# Nanobody mutations at the interface with a DUF3303 domain-containing protein

The starting design was a 119-residue nanobody that sat against a largely helical face of its target, a DUF3303 domain-containing protein.

Target: MSLMDALFYWLQMKWVSSAHPDDEAARETLLFFAQILSEDHGLTSFEVSSMDAGKVHVTYLKFDGSSRTVWFDREAVEQLNREMFGSPDNGNDDSDEAEEEETV

Starting binder: QVQLVESGGGMVQPGGSLRLSCAASGFTISDSVMSWVRRAPGKGPEWVSYIFPAKDFTLYADSVKGRFTISRDNAKNTLYLQMNSLKPEDTALYYCAREESPYYGMYYWGQGTQVTVSS

Backbone model:
């Protein structure tokens, strides 16, 4: 699993776990991807360093002391939670789904 | 070499059931994010279910929740989709997918198995 894909899954599971804090399986899946990042990719730290309406920035540090910041499309990070945990709420419009339409 | 072979499709009446299978080789399905994807006539791909490695954490699209169940048999390296209470709108070509690189849009796919729900 590539670094970018592991970070992407880790972010998606952060969103899912944050939205559904009582879901133990979602939390354990979050920890699984965190372990891939630390063990398979040699990250000593990784965290969301900034976030706005469009982007999620992740800063990570490797064992060799090198550091990098990457970004992800926030809508893509949120999409798994939105697609799988239910219909859009009344007035919930985090996506540009056809039934929500006017807001993203 | 990664290979996915879907089977178990067919014709069924509304309200009926089918069980799809996906035989995997060249990788261990318990270590991968696996999904079922369907493509209805004239439509793009629709992800219907996911299964995640840690505790077989499963997710379903709203359109199939309560009717479809994703599972895997790690000993047989095989993914399943149990489809109950089938509707005409479930008519599609169903693919098993290994998510190689979801961030870059790269997946391994089988050839698909056809499901046709008609009266």
């Amino acid at each position: 699993m590539s670094l970018m894909d592991a970070l992407f899954y880790w972010l998606q599971m952060k969103w899912v776990s944050s939205a559904h804090p009582d879901d133990e399986a979602a939390r354990e899946t979050l920890l699984f991807f965190a372990q891939i990042l630390s063990e398979d990719h040699g990250l000593t730290s990784f965290e969301v360093s900034s976030m706005d309406a469009g982007k999620v920035h992740v800063t990570y540090l490797k064992f060799d002391g090198s550091s990098r910041t990457v970004w992800f499309d926030r809508e893509a990070v949120e999409q798994l939670n939105r697609e799988m945990f239910g219909s859009p709420d009344n007035g919930n419009d985090d996506s540009d789904e056809a039934e929500e339409e006017e807001t993203v | 070499q990664v290979q996915l072979v879907e089977s178990g499709g067919g014709m069924v009446q509304p309200g009926g059931s089918l069980r799809l299978s996906c035989a995997a080789s060249g990788f261990t399905i318990s270590d991968s994010v696996m999904s079922w994807v369907r493509r209805a006539p004239g439509k793009g791909p629709e992800w219907v279910s996911y299964i995640f490695p840690a505790k077989d954490f499963t997710l379903y699209a709203d359109s199939v929740k309560g009717r479809f169940t994703i599972s895997r048999d790690n000993a047989k390296n095989t993914l399943y989709l149990q489809m109950n209470s089938l509707k005409p709108e479930d008519t599609a070509l169903y693919y098993c997918a290994r998510e190689e690189s979801p961030y870059y849009g790269m997946y391994y796919w089988g050839q698909g198995t056809q499901v046709t729900v008609s009266s």

The binder's CDR2 covered a hydrophobic surface including target Met13, Phe32, Phe33, Leu80 and Met84, while CDR3 lay against target Asp5, Phe8 and Tyr9. Numbering is sequential along each chain, not an antibody scheme.

All structures and binding effects were computed from models, not measured. Each variant was built on the reference, the best design up to that point, and compared with it.

## Y50F and F57W

Binder Tyr50 had rested on target Leu80 and Met84, and binder Phe57 on target Met13, Ala25 and Ala26. With Y50F and F57W installed, the binder was predicted to be far inferior. No reliable pose emerged, leaving the roles of the lost hydroxyl and larger ring unresolved.

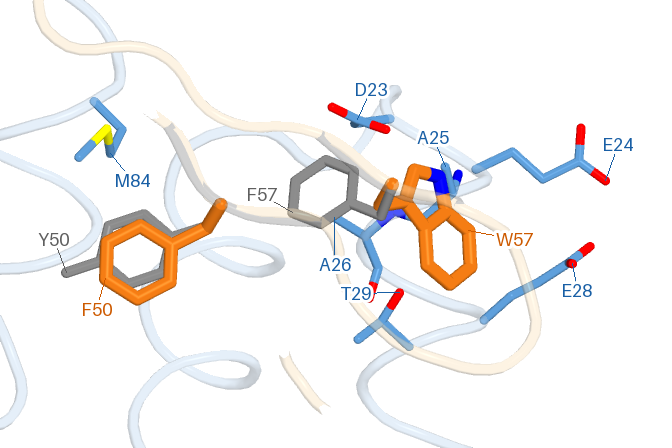
Y50F and F57W on the earlier pose near target Ala25, Ala26 and Met84, with old side chains gray, new ones orange and target residues blue. In every panel, a dashed line is a polar contact in that particular model; the discussion ignores those that don't recur across predictions.

## L59G and P102L

Binder Leu59 had touched target Leu80, Met84 and Phe85, and binder Pro102 had met target Asp5, Phe8 and Tyr9. L59G with P102L made predicted binding much worse. The model could not place the binder confidently; lost hydrophobic contact or a loosened CDR3 may have been responsible.

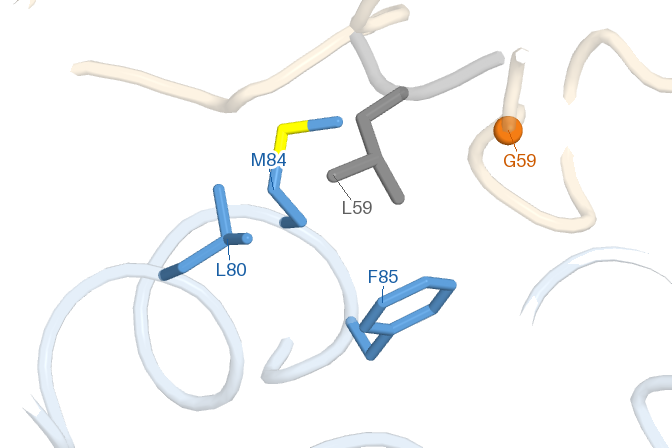
L59G beside target Leu80, Met84 and Phe85.

## P53V, L59I and S101H

Binder Pro53 had contacted target Phe32, binder Leu59 the target's Leu80 patch, and binder Ser101 had hydrogen-bonded to target Asp5. Together, these mutations appeared to disfavor modelled binding. The pose was too uncertain to explain why.

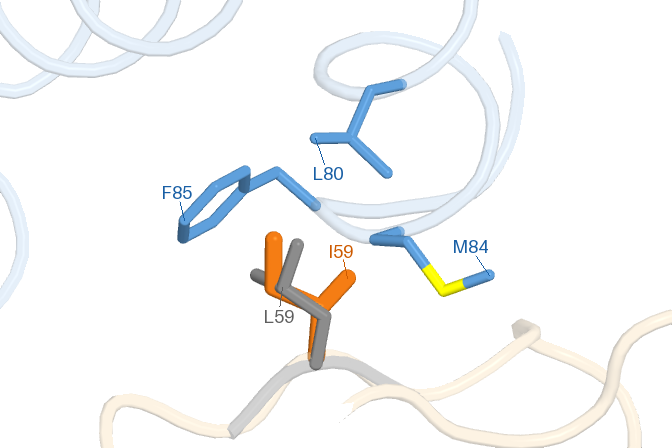
L59I on the earlier pose, beside target Leu80, Met84 and Phe85.

## K55T and F57Y

Binder Lys55 had only grazed target Glu28, while binder Phe57 lay on target Met13, Ala25 and Ala26. Predicted binding under K55T and F57Y was greatly improved, and this variant became the reference.

Thr55 packed against target Glu28 and Thr29, hydrogen-bonding to the latter. Tyr57 kept the ring's contacts, added target Val16, Asp23 and Thr29, and hydrogen-bonded to that aspartate. Both hydroxyls probably suited the polar rim of the hydrophobic surface, though neither mutation was tested alone.

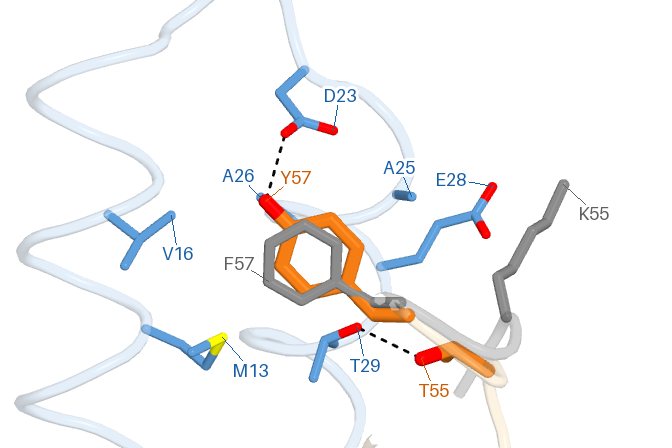
K55T and F57Y with target Met13, Asp23, Glu28 and Thr29.

## D31S, A54F and Y57P

Binder Asp31 had lacked a steady partner, Ala54 had touched target Phe32, and Tyr57 had bridged target Met13 and Asp23. Carrying all three mutations, the binder was expected to be far inferior. The pose shifted, with Ser31 still free, Phe54 on target Phe32 and Pro57 reaching only target Glu28 and Thr29. Losing the tyrosine's ring and hydrogen bond was a likely cost.

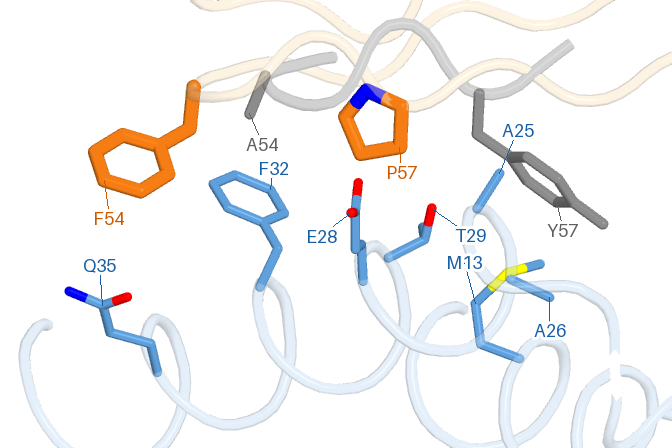
A54F and Y57P near target Glu28, Thr29 and Phe32.

## G105L

Binder Gly105 had brushed target Glu101. On its own, G105L appeared to disfavor predicted binding strongly. Leu105 reached target Ala76 and Gln79, but the binder moved and its Tyr50 lost a hydrogen bond that the reference made to target Glu83. The added bulk may have been hard to fit in this version of CDR3.

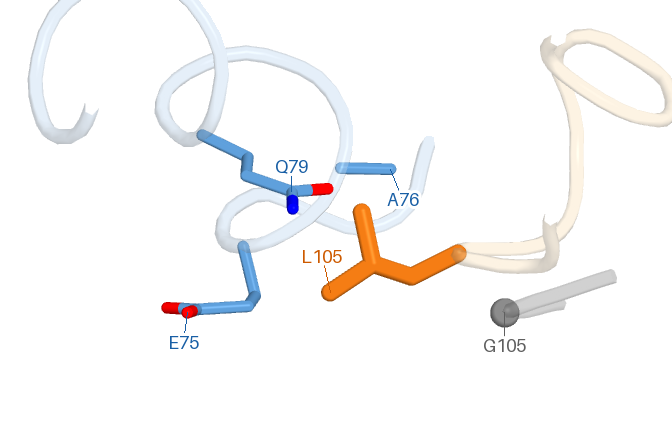
G105L near target Ala76 and Gln79, with the old binder laid onto the new pose.

## A54F and Y57P

Binder Ala54 had met target Phe32, and binder Tyr57 had bonded to target Asp23. A54F with Y57P made the nanobody bind much worse in the model. Phe54 and Pro57 both touched target Phe32 in a shifted pose, and binder Thr55 lost its bond to target Thr29. The pair was thus damaging even without D31S.

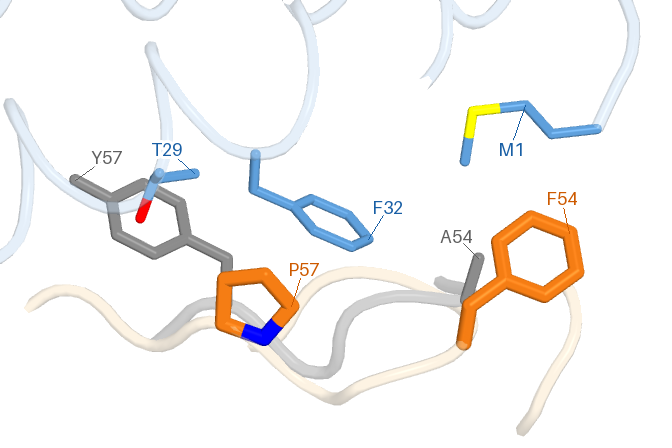
A54F and Y57P near target Thr29 and Phe32, with the old binder laid onto the new pose.

## D31S

Binder Asp31, in CDR1, had made no lasting target contact. Taken alone, D31S appeared about neutral for predicted binding. Ser31 found no partner either, suggesting that charge mattered little here.

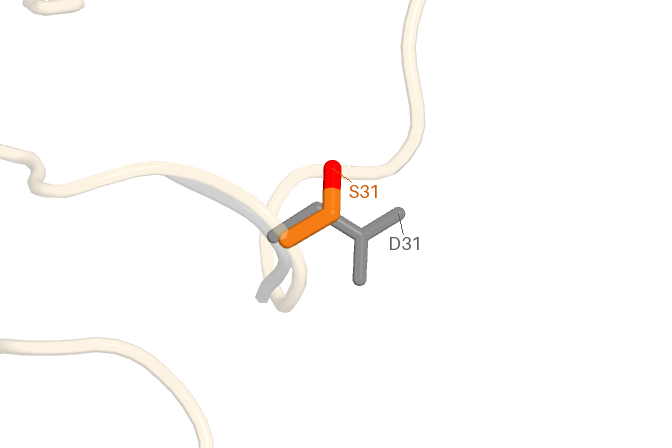
D31S, with no target residue close enough to draw.

## Y50I, L59F and G105H

Binder Tyr50 and Leu59 had shared target Leu80 and Met84, while binder Gly105 skimmed target Glu101. Computed binding under these mutations was severely impaired. In the altered pose, Phe59 spread onto target Met13 and Val16, but Ile50 scarcely reached target Leu80 and His105 had no steady partner. Isoleucine was perhaps too short to replace the tyrosine.

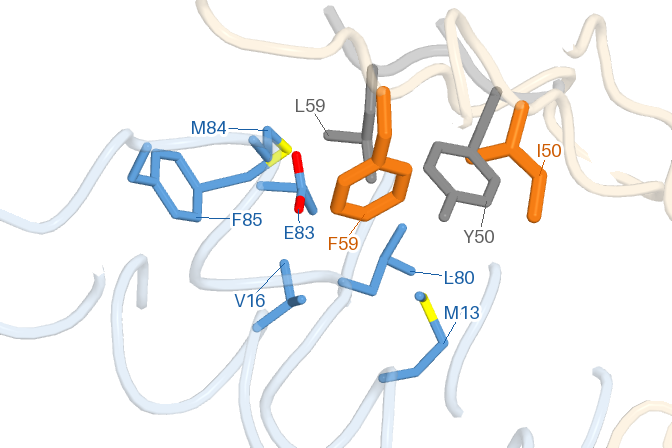
Y50I and L59F with target Met13, Leu80 and Met84.

## A54G and M106E

Binder Ala54 had leaned on target Phe32, whereas binder Met106 had no regular contact. With A54G and M106E installed, the binder was predicted to be much poorer. No dependable pose was found. Glycine may have loosened CDR2, or glutamate may have been repelled by this acidic target.

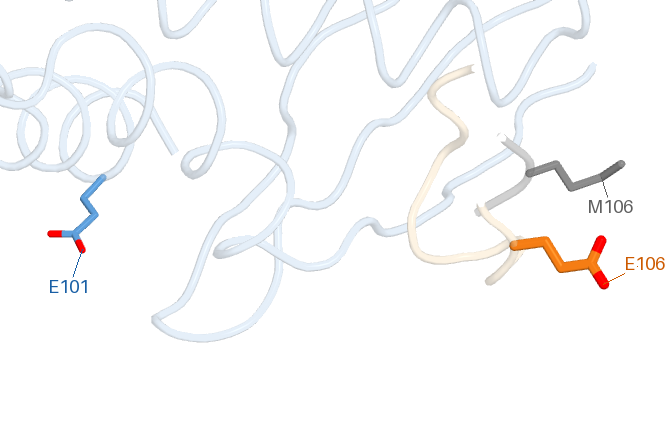
M106E near target Glu101.

## T55F and Y57S

Binder Thr55 and Tyr57 had hydrogen-bonded to target Thr29 and Asp23, respectively. T55F with Y57S made expected binding far weaker. The binder shifted, leaving Phe55 without a steady contact and Ser57 with only a bond to target Thr29. A hydroxyl without the ring apparently could not fill the tyrosine's place.

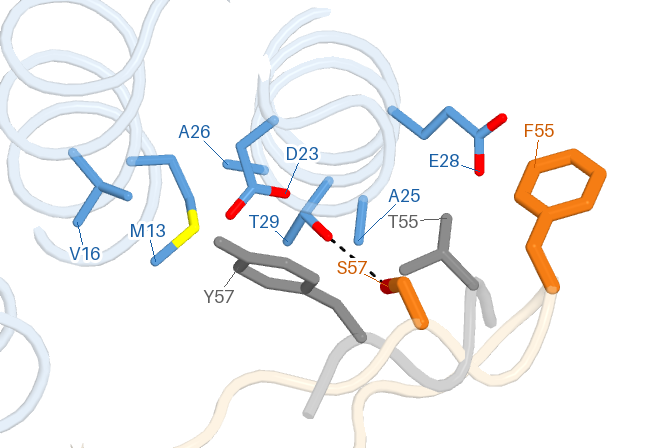
T55F and Y57S near target Asp23, Glu28 and Thr29.

## A54F, T55K and Y57F

Binder Ala54 had touched target Phe32, beside the bonds from Thr55 and Tyr57 to target Thr29 and Asp23. Together, A54F and the reversions T55K and Y57F appeared to disfavor computed binding heavily. All three new side chains gathered on target Phe32 as the pose moved. The missing hydrogen bonds plausibly outweighed Phe54's added contacts with target Met1 and Ile36.

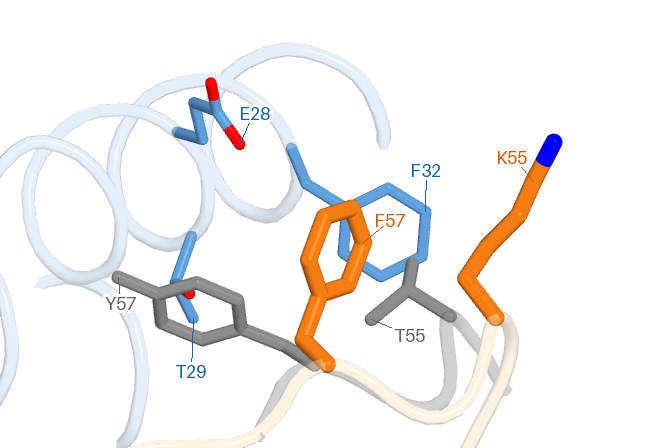
T55K and Y57F near target Glu28, Thr29 and Phe32, with the old binder laid onto the new pose.

## G105L and Y107A

Binder Gly105 and Tyr107 had both made glancing contact with target Glu101. Predicted binding under G105L and Y107A was roughly preserved, and the reference stayed unchanged. The pose shifted, and neither new residue steadily touched the target. Y107A seemed to offset G105L, perhaps by making room, although the contacts did not show how.

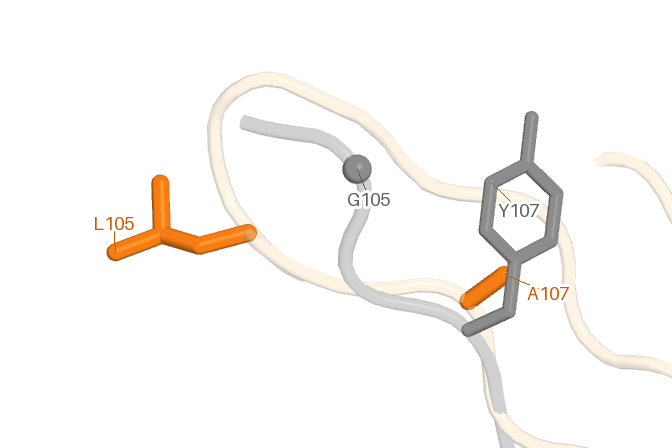
G105L and Y107A, with the old binder laid onto the new pose and no target residue near enough to draw.

## Y50D and Y57F

Binder Tyr50 had covered target Leu80 and Met84 and bonded to target Glu83, while binder Tyr57 bonded to target Asp23. With Y50D and Y57F in place, the modelled binder proved far inferior. Asp50 formed a salt bridge with target Arg82 in a shifted pose, and Phe57 kept much of its packing but no hydrogen bond. The salt bridge probably could not repay the lost packing and bonds.

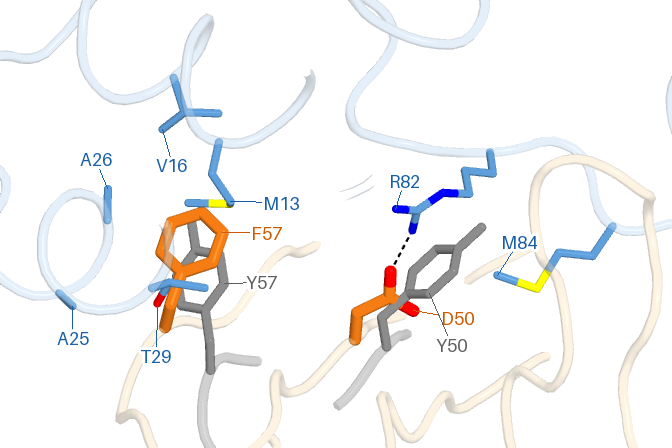
Y50D and Y57F with target Met13, Arg82 and Met84.

## P53V, T55V and Y57P

Binder Pro53 had lain on target Phe32 and Phe33, while Thr55 and Tyr57 held target Thr29 and Asp23. The three mutations made predicted binding much worse. The binder shifted, neither valine kept a steady contact, and Pro57 touched only target Thr29, suggesting that CDR2 had lost much of its fit.

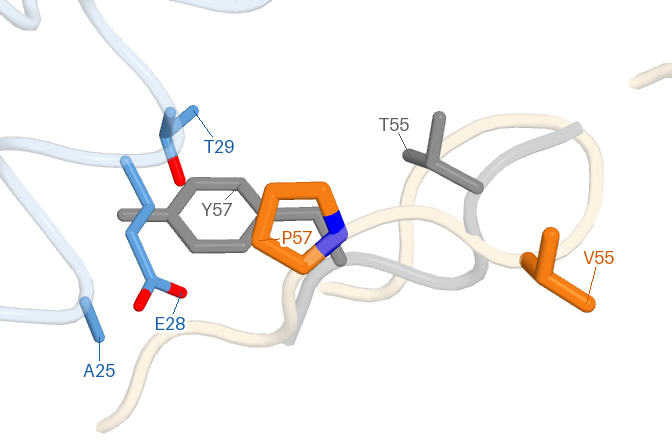
T55V and Y57P near target Ala25, Glu28 and Thr29, with the old binder laid onto the new pose.

## V33L

Binder Val33, in CDR1, had sat against target Tyr9. By itself, V33L appeared to favor predicted binding, and it joined the reference. Leu33 contacted target Leu80 instead. As the pose adjusted, binder Phe52 gained target Gln12, binder Pro53 traded target Phe32 for Met1 and Tyr9, and binder Tyr50 lost its bond to target Glu83. The longer side chain likely reached the hydrophobic patch more easily.

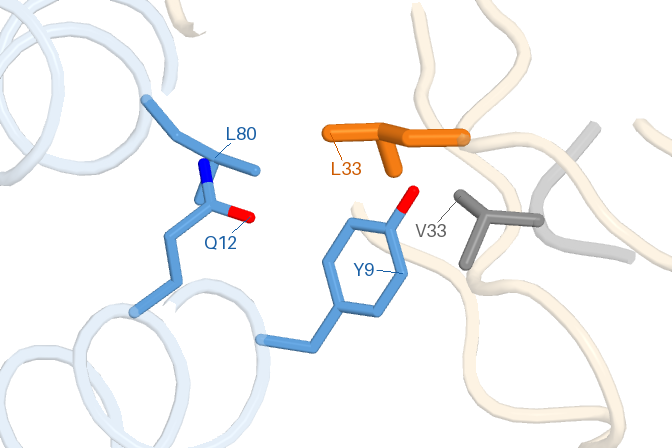
V33L with target Tyr9, Gln12 and Leu80.

## L59F, E99L and G105S

Binder Leu59 had covered target Leu80, Met84 and Phe85. Binder Glu99 had touched target Phe8, and Gly105 had grazed target Phe8, Ala76 and Gln79. Expected binding under these mutations was greatly impaired. Without a trustworthy pose, the cause remained unclear.

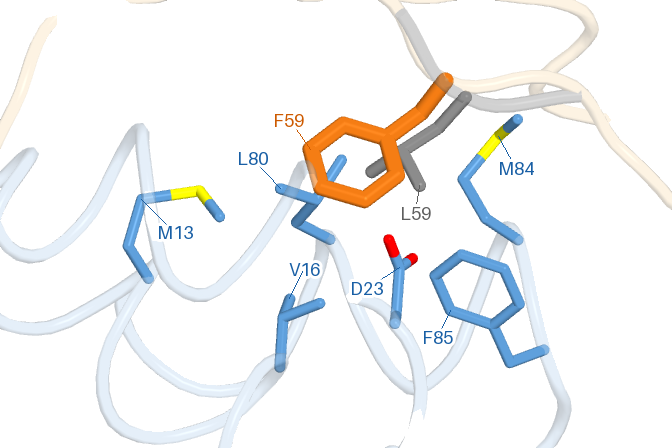
L59F near target Val16, Leu80, Met84 and Phe85.

## A54L, Y103R and Y107M

Binder Ala54 had touched target Phe32, binder Tyr103 by now had no steady contact, and Tyr107 just reached target Gln79. With A54L, Y103R and Y107M installed, the binder was predicted to be superior, and it became the reference.

In a shifted pose, Leu54 spanned target Met1 and Phe32, Arg103 made a backbone hydrogen bond to target Asp5, and Met107 had no steady partner. Fuller packing and a positive charge near an acidic target may both have helped, but no mutation was isolated.

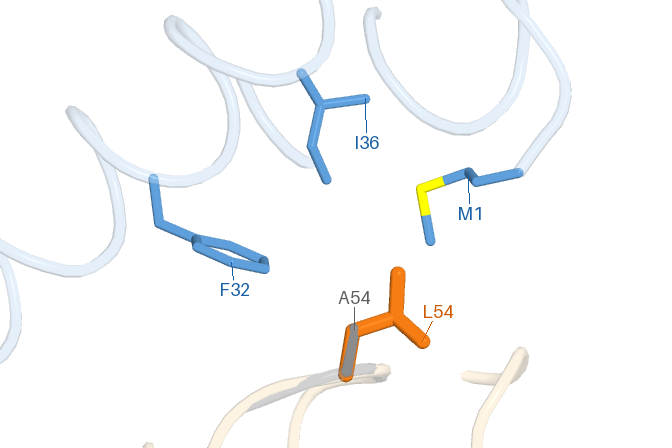
A54L with target Met1, Phe32 and Ile36.

## V33L, A54L, K55T, F57Y, Y103R and Y107M combined

The best design carried these six mutations. Its interface was modelled with confidence, and its predicted binding was far better than the starting design's.

Final binder: QVQLVESGGGMVQPGGSLRLSCAASGFTISDSLMSWVRRAPGKGPEWVSYIFPLTDYTLYADSVKGRFTISRDNAKNTLYLQMNSLKPEDTALYYCAREESPRYGMMYWGQGTQVTVSS

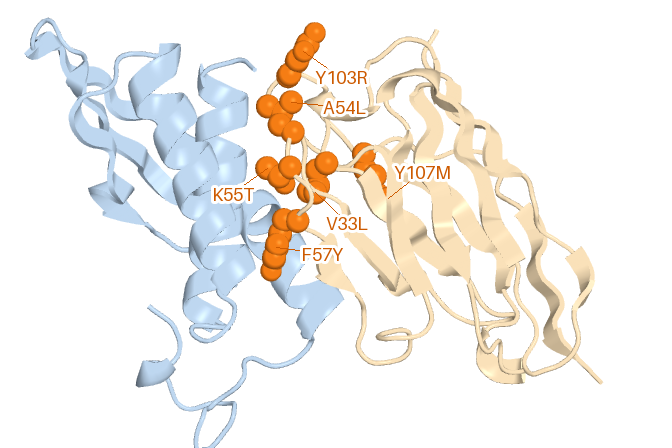
The final complex, with the target pale blue, the binder pale orange and mutated side chains as orange spheres.

The predictions favored a hydrophobic CDR2 with a polar edge. Binder Tyr57 supplied a ring for target Met13 and Val16 and a hydroxyl for target Asp23. Small, polar Thr55 accompanied it, though that residue ended on target Phe32 without its earlier hydrogen bond. Aromatic Tyr50 and Phe52 and aliphatic Leu33 and Leu59 of the binder surrounded target Leu80. Binder Pro53 and Leu54 covered target Met1, Phe32 and Phe33, while binder Pro102 and the Arg103 backbone held CDR3 at target Asp5.

The predictions argued against replacing binder Tyr50, Tyr57, Leu59 or either interface proline, although that evidence came from combined mutations. They also disfavored leucine at binder position 105 while Tyr107 remained, and new contacts gained at the expense of CDR2's fit.